Scientist: The target is a PAS fold-containing protein from Promicromonosporaceae.

Target sequence: MPTGTTVSAEPSGLRSPRLVGSYRLDLASGLWTWSDAVYLLHGFEPHEVVPTTDLVLAHTHPEDRDDVRVALTAARAGGAFSSVHRVVTARRRELTVALVGSVRTGAETGPDEATGFFLDLTAAVAERARDRAAADIRAAATSRGVIEQAKGVLSVVYDVEIDGAFELMRTASNDHNVAVRELSRVIVDVAHRRDVDRRAALDLVLGGGRG

Starting minibinder sequence: MKEFTYLYLRNKDGNIGFAGISKDEPELATLFDSSGYASATRFLKREIEEYANEIIELTWEEAQEEVLKYLKK

The predicted pose of the binder on its target:
């Protein structure tokens, strides 16, 4: 059934993305000019405050302040700069942002202006963290699943209860110095093969010819 | 709609501060200064006025100029 109807609600980032805001920074004075989006990202109404480097640092998570201060100081040497850090907004929300910029050098004044963007990465970072956590949970569940599958295989092949099957695995794991989950993968692989005598193959895996 | 006015504030010790006041909520003020402090909680304007020895109302451009003077010190 292929209907790919999706649709939707409004995607974030529509024509007026709150995810990106532009700025200018006077490097000599530390006075910033913010687009409306940069104000809103920090939890202010446009023009609610006069933005300065000290304001930016005050709204940087305390653990990240020194790194941001270093990045902004390095901008005074010219070139491009960036920082990925946490912002604590005026409304006490925490965001993850990228601050990027490039420095203009005046012919007579030297480095005098930085321009660039704040990018709100909070949703993207959260999405990737959820995806990685789900993958980790799935991998952990798969690992435990293979041990249970191996117990099932051995219980059928050797006609023992599940606890007895686990004891066979634990004994073989100890005898061969192989982790139980790695042994389990081998046991399950043997169970999937159609071209072998499974009992004989498992006898070799466990290290004993019980017949 | 940028409908703010601003206060320049000086206490008797000579410390300087600034406040932004929305015309829509003129009894509330957002304190900020050149050190970058801005509160998540707005204050009653009269509370700020109680701490100040001198208060001058500024436009946006004047507030920028006064902040710039402080930064150059």
């Amino acid at each position: 059934m292929p209907t790919g109807t999706t649709v939707s609600a409004e995607p974030s980032g529509l024509r007026s993305p709150r995810l990106v805001g532009s700025y200018r920074l006077d490097l000599a004075s530390g006075l910033w000019t913010w687009s409306d989006a940069v104000y809103l990202l920090h939890g202010f109404e446009p023009h609610e405050v006069v933005p300065t480097t000290d304001l930016v640092l005050a709204h940087t998570h305390p653990e990240d302040r020194d790194d941001v201060r270093v990045a902004l100081t390095a901008a005074r040497a010219g070139g491009a700069f960036s920082s990925v850090h946490r912002v604590v907004t005026a409304r006490r929300r925490e965001l993850t942002v990228a601050l990027v910029g490039s420095v203009r050098t005046g012919a007579e004044t030297g480095p005098d202006e930085a321009t660039g963007f704040f990018l709100d990465l909070t949703a993207a970072v959260a999405e990737r963290a959820r995806d990685r956590a789900a993958a980790d949970i799935r991998a952990a569940a798969t690992s435990r699943g293979v041990i249970e599958q191996a117990k099932g295989v051995l219980s059928v092949v050797y006609d023992v209860e599940i606890d007895g099957a686990f004891e066979l695995m634990r004994t073989a794991s100890n005898d061969h110095n192989v982790a139980v989950r790695e042994l389990s993968r081998v046991i399950v692989d043997v169970a999937h093969r159609r071209d072998v005598d499974r009992r004989a193959a498992l006898d070799l895996v466990l290290g004993g010819g019980r017949g | 709609m940028k409908e703010f006015t601003y206060l320049y504030l000086r206490n008797k010790d000579g410390n300087i501060g600034f406040a932004g006041i929305s015309k829509d909520e003129p009894e509330l003020a957002t304190l900020f200064d050149s050190s970058g402090y801005a509160s998540a909680t707005r204050f009653l304007k009269r509370e700020i006025e109680e701490y100040a020895n001198e208060i001058i109302e500024l436009t946006w451009e004047e507030a920028q100029e006064e902040v710039l003077k402080y930064l150059k010190k």

All structures and binding effects here come from computation rather than measurement.

What does Lys2Arg do in the binder?

Colleague: It ranks about the same, so the starting design remains the running best. Lys2, in a loop, has no lasting target contact. Arginine forms a salt bridge with target Glu45, but that brings no evident benefit.

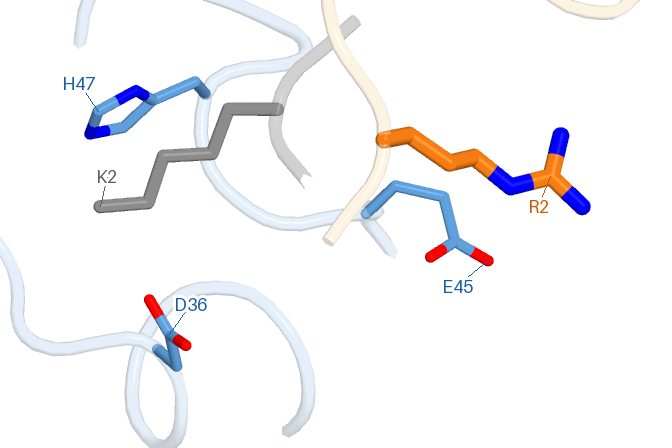
Lys2Arg near target Glu45 and His47, with the old side chain gray, the new one orange and target residues blue. Here and below, any dashes link polar atoms that lie close in one sampled model; some don't hold up in repeat predictions, and the text doesn't count them.

Scientist: What about Phe32Tyr, Gly36Ser and Ala38Ser together?

Colleague: This mutant ranks far lower. On strand 3, Phe32 rests against target Val49 and Val50, whereas tyrosine meets target Leu55 and hydrogen-bonds to Thr52. In the binder's loop, position 36 loses its faint contacts and position 38 leaves target Phe44. The binder shifts, and lost hydrophobic packing may be why it fares poorly.

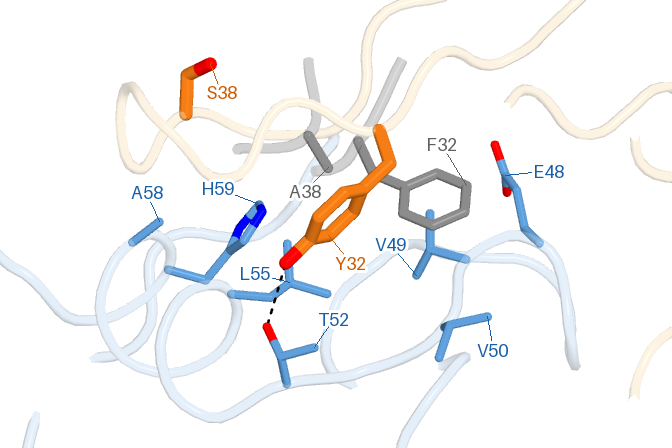
Phe32Tyr and Ala38Ser with target Val49, Val50, Thr52 and Leu55.

Scientist: And Lys2Arg with Phe4Asn and Ser34Asp?

Colleague: They are expected to reduce affinity sharply. No reliable bound arrangement emerges, so the new contacts are unknown. Phe4, on strand 1, normally lies against target Glu45, His47 and Glu48, while loop residue Ser34 grazes target Asp54. Losing the ring or bringing like charges together could each hurt.

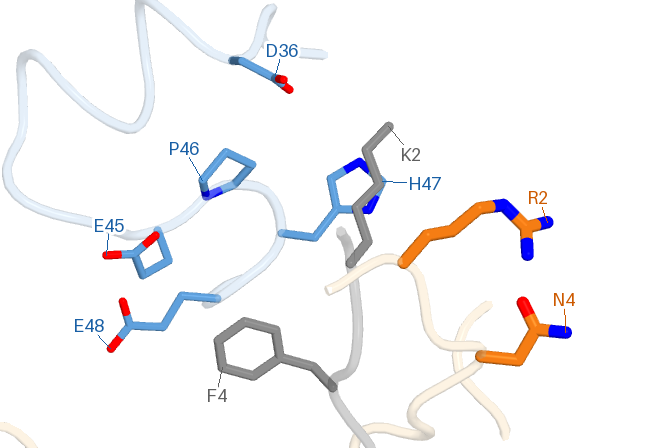
Phe4Asn and Lys2Arg, laid onto the earlier pose, near target Glu45, His47 and Glu48.

Scientist: How does Phe4Leu fare alone?

Colleague: Far lower in rank, again without a dependable placement. Leucine is still hydrophobic, which suggests that the target's Glu45 to Glu48 loop prefers the broad, flat face of a ring.

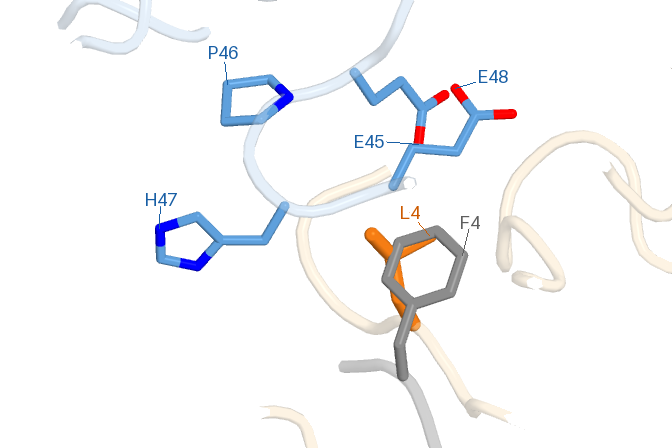
Phe4Leu beside target Glu45, Pro46, His47 and Glu48.

Scientist: What happens with Lys2Ser, Phe32Leu and Trp60Gln?

Colleague: Predicted affinity falls steeply, and the binder's position becomes uncertain. Trp60, on helix 2, ordinarily covers target His47 and Val50, and Phe32 shares that valine. Removing both rings plausibly weakens this patch, though their effects cannot be separated.

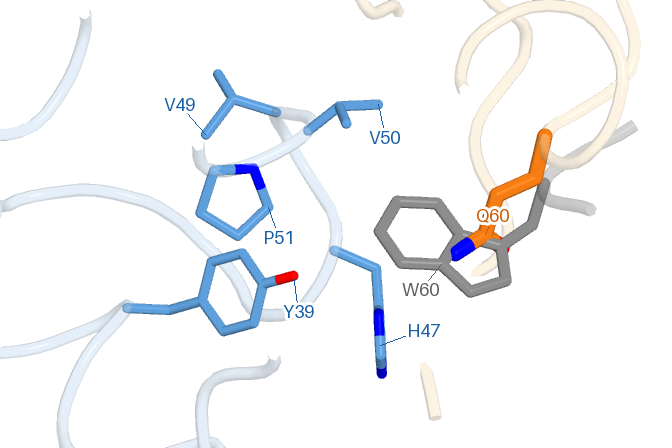
Trp60Gln near target Tyr39, His47 and Val50.

Scientist: And Lys2Gly, Asp33Glu and Leu68Val?

Colleague: The rank hardly moves, and the running best stays. Gly2, like lysine, makes no persistent contact. On strand 3, Glu33 gains a hydrogen bond to target Thr52 but approaches the target's negative Asp54. On helix 2, Val68 meets target Ser29 and Leu31, where leucine only brushes Ser29. Gains and costs may cancel.

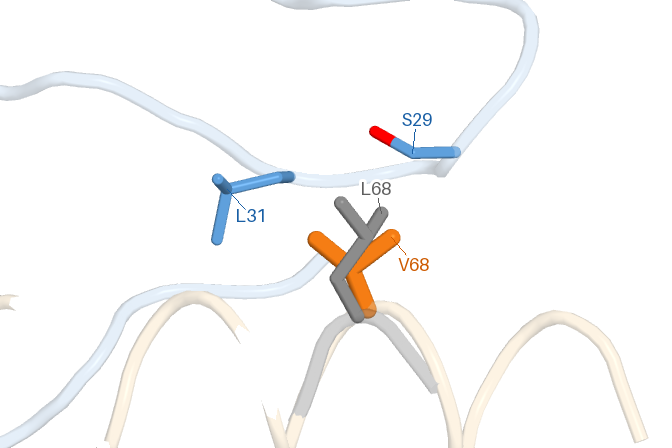
Leu68Val beside target Ser29 and Leu31.

Scientist: What does Leu28Ile do?

Colleague: It is expected to enhance affinity, and this mutant becomes the running best. Neither side chain at this strand 3 position steadily touches the target, so the contacts do not explain the gain. Beta-branched isoleucine generally suits strands and might stabilize the binder's sheet.

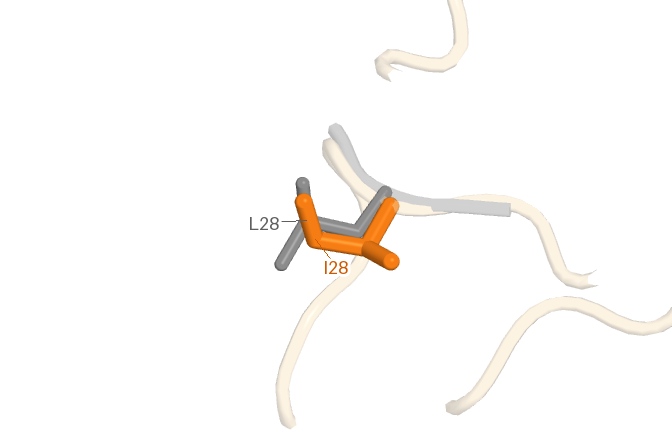
Leu28Ile, with no target residue close enough to draw.

Scientist: With Ile28 carried forward, what about Arg42Glu?

Colleague: That ranks far lower. Arg42, on strand 4, forms a salt bridge with target Glu48 in the starting design, though it only grazes it in the running best. Glutamate pairs with target Arg91 but also sits near that same Glu48, so repulsion may outweigh the new salt bridge.

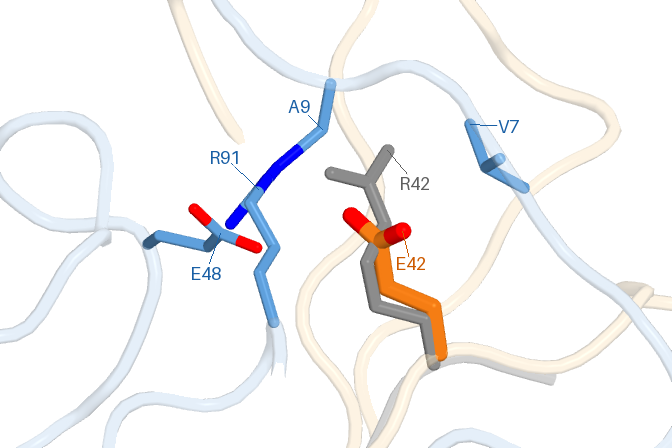
Arg42Glu near target Glu48 and Arg91, with the old binder laid onto the new pose.

Scientist: How do Lys2Leu, Ala40Leu and Leu71Ala fare?

Colleague: Together they are expected to reduce affinity greatly. Position 2, which touches target Glu45 in the running best, keeps that contact. Loop residue Ala40 sits against target Phe44 and makes a backbone hydrogen bond to His59; leucine loses both interactions and simply leans on the histidine. Shortening Leu71, on helix 2, gives up target Leu31 and Thr52. The binder shifts, and although its Gln64 reaches target Leu31, that apparently cannot compensate.

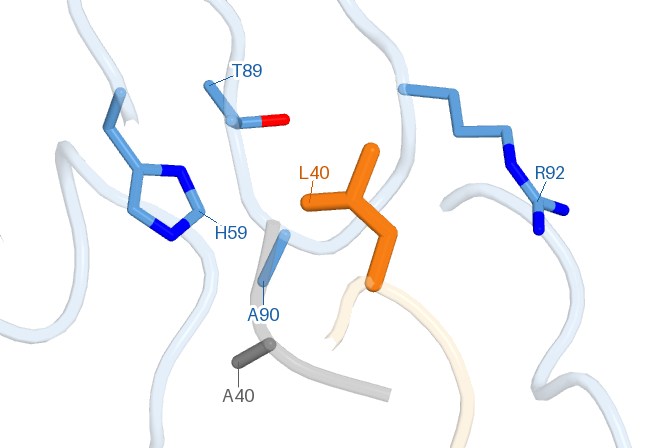
Ala40Leu near target His59 and Ala90, with the old binder laid onto the new pose.

Scientist: What about Phe32Tyr, Gly36Ser and Trp60Tyr?

Colleague: The mutant ranks far below the running best. Both tyrosines preserve the old packing, with Tyr32 adding a hydrogen bond to the target's Val50 backbone and Tyr60 to target Tyr39. Ser36 loses glycine's slight touch on target Asp54. These contacts hardly explain such a drop. Burying hydroxyls may be costly, or the loop may need glycine's flexibility.

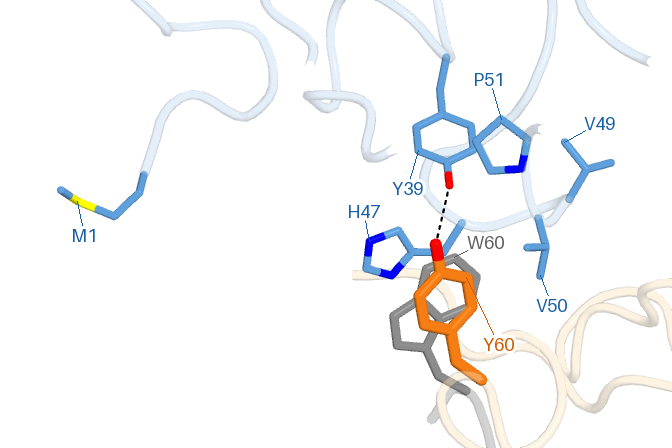
Trp60Tyr with target Tyr39, His47 and Val50.

Scientist: And Phe4Lys, Phe32Val and Leu71Ser?

Colleague: A large reduction in affinity is expected. Lys4 trades the ring's broad contact for a salt bridge with target Glu45, Val32 keeps target Val49 but loses Val50, and Ser71 only skims target Thr52. The binder moves, bringing its Tyr37 and Ala38 against the target while Lys2 and Ala40 lose their contacts. The new interactions seem a poor substitute for large hydrophobic side chains.

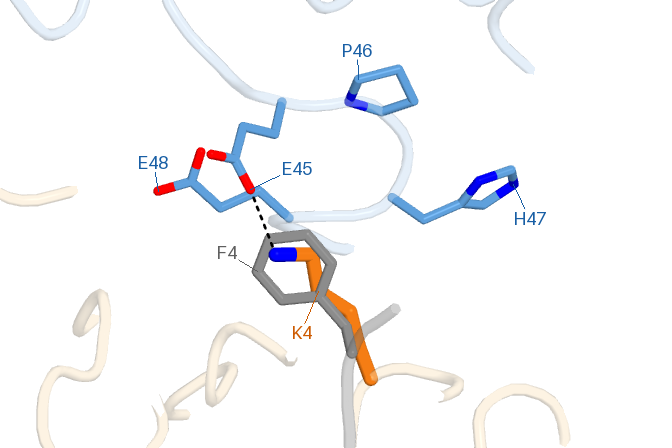
Phe4Lys beside target Glu45, His47 and Glu48.

Scientist: What comes of Tyr6Ala, Leu68Met and Leu71Ile?

Colleague: A much lower rank, with no trustworthy bound structure. Alanine cannot supply the hydrogen bond that Tyr6, on strand 1, makes to the target's His47 backbone. The helix replacements could also disturb the fit around target Ser29, Leu31 and Thr52, so the cause remains open.

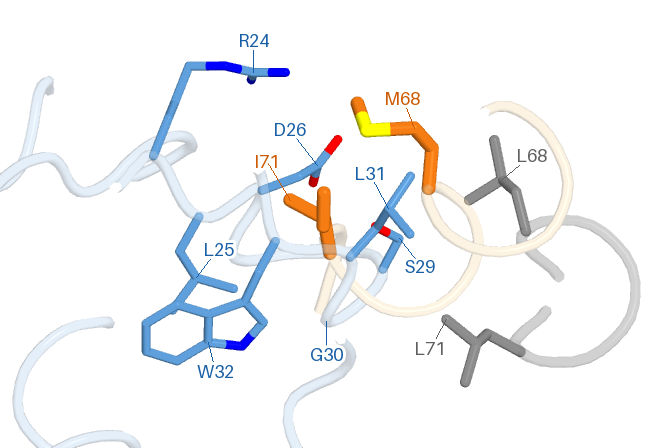
Leu71Ile and Leu68Met, laid onto the earlier pose, near target Ser29, Gly30 and Leu31.

Scientist: What does Trp60Tyr do by itself?

Colleague: It ranks lower. Tyrosine still meets target His47 and Val50, but binder Gln64 loses its contact with that valine. The larger tryptophan ring probably fills this site better. The drop is milder than with Phe32Tyr and Gly36Ser included, suggesting that at least one of those adds harm.

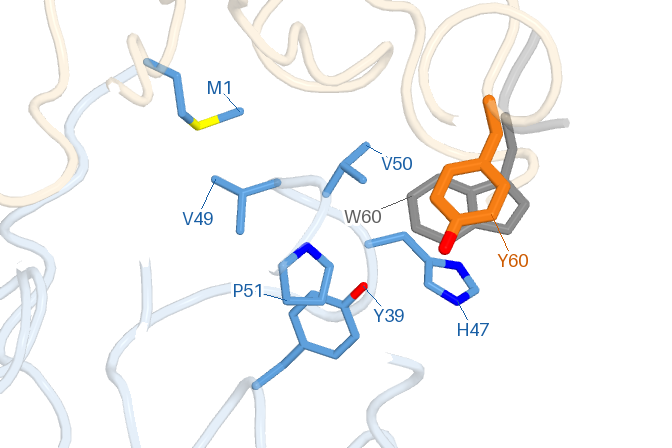
Trp60Tyr near target His47, Val49 and Val50.

Scientist: How about Lys2Arg, Gly20Ser and Lys72Leu?

Colleague: This mutant ranks higher and becomes the running best. Arg2 rests on target Glu45 just as lysine does. On strand 2, Ser20 hydrogen-bonds to the backbone of target Glu48, a residue glycine scarcely reaches. On helix 2, Leu72 settles against target Ser29, where lysine has no stable contact, and binder Trp60 adds target Val49. Since Lys2Arg alone is neutral in the starting design, the other replacements are likelier contributors, but neither is isolated.

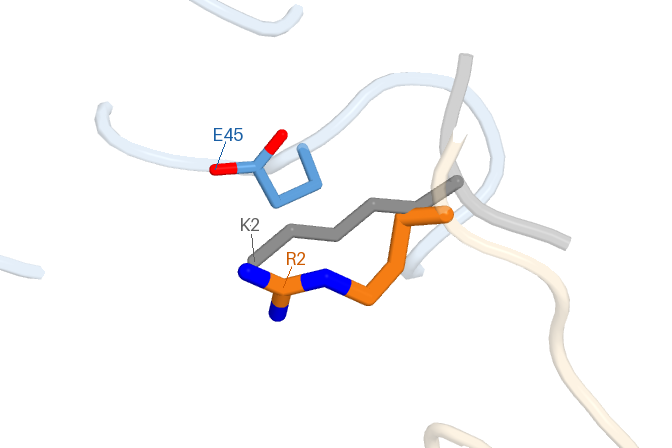
Lys2Arg beside target Glu45.

Scientist: Building on that, what about Lys12Glu, Gly17Met and Ala40Pro?

Colleague: They are expected to reduce affinity. Loop position 12 and strand 2 position 17 have no regular target contact before or after. Pro40 still touches target Phe44, but the backbone hydrogen bond to target His59 disappears, as does binder Ser39's contact with that histidine. Proline lacks an amide hydrogen and constrains the loop, which could explain the loss.

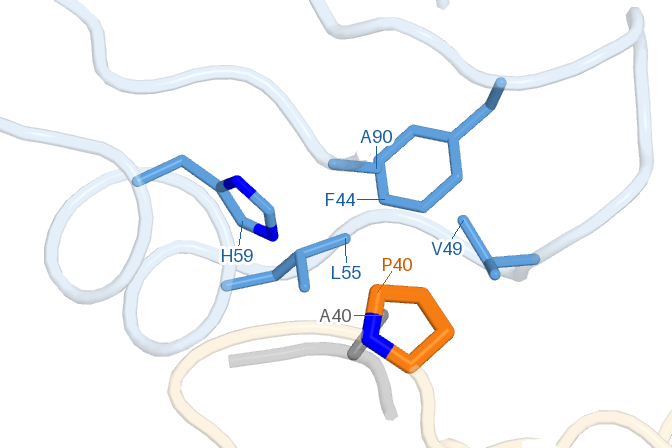
Ala40Pro with target Phe44 and His59.

Scientist: Which design is best overall?

Colleague: The one carrying Leu28Ile, Lys2Arg, Gly20Ser and Lys72Leu, which ranks far higher than the start and has a confidently predicted interface.

Its sequence is: MREFTYLYLRNKDGNIGFASISKDEPEIATLFDSSGYASATRFLKREIEEYANEIIELTWEEAQEEVLKYLLK

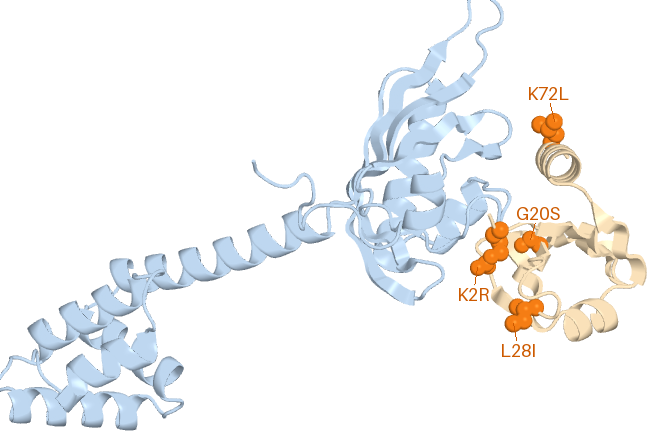
The whole final complex, with the target pale blue, the binder pale orange and side chains that differ from the start as orange spheres.

Scientist: What does this target want from a binder?

Colleague: The predictions favor aromatic rings around the target's Glu45 to Val50 loop, supplied by binder Phe4, Phe32 and Trp60. Single replacements support Phe4 and Trp60, while the case for Phe32 rests on combinations. Binder Tyr6 and Ser20 hydrogen-bond to that loop's backbone, and Thr30 bonds to target Glu48.

Around this center, they favor a small residue with a free backbone amide at binder position 40, against target Phe44 and His59, and leucines at binder positions 68, 71 and 72, over the target's Ser29 and Leu31 patch. Isoleucine is preferred at binder position 28, while position 2 is tolerant.

They argue against shrinking the rings or placing a negative charge at binder position 42 and, less certainly, against adding a hydroxyl to Phe32 or replacing Gly36. An extra salt bridge or hydrogen bond does not by itself promise higher predicted affinity, especially when it comes at the expense of hydrophobic packing.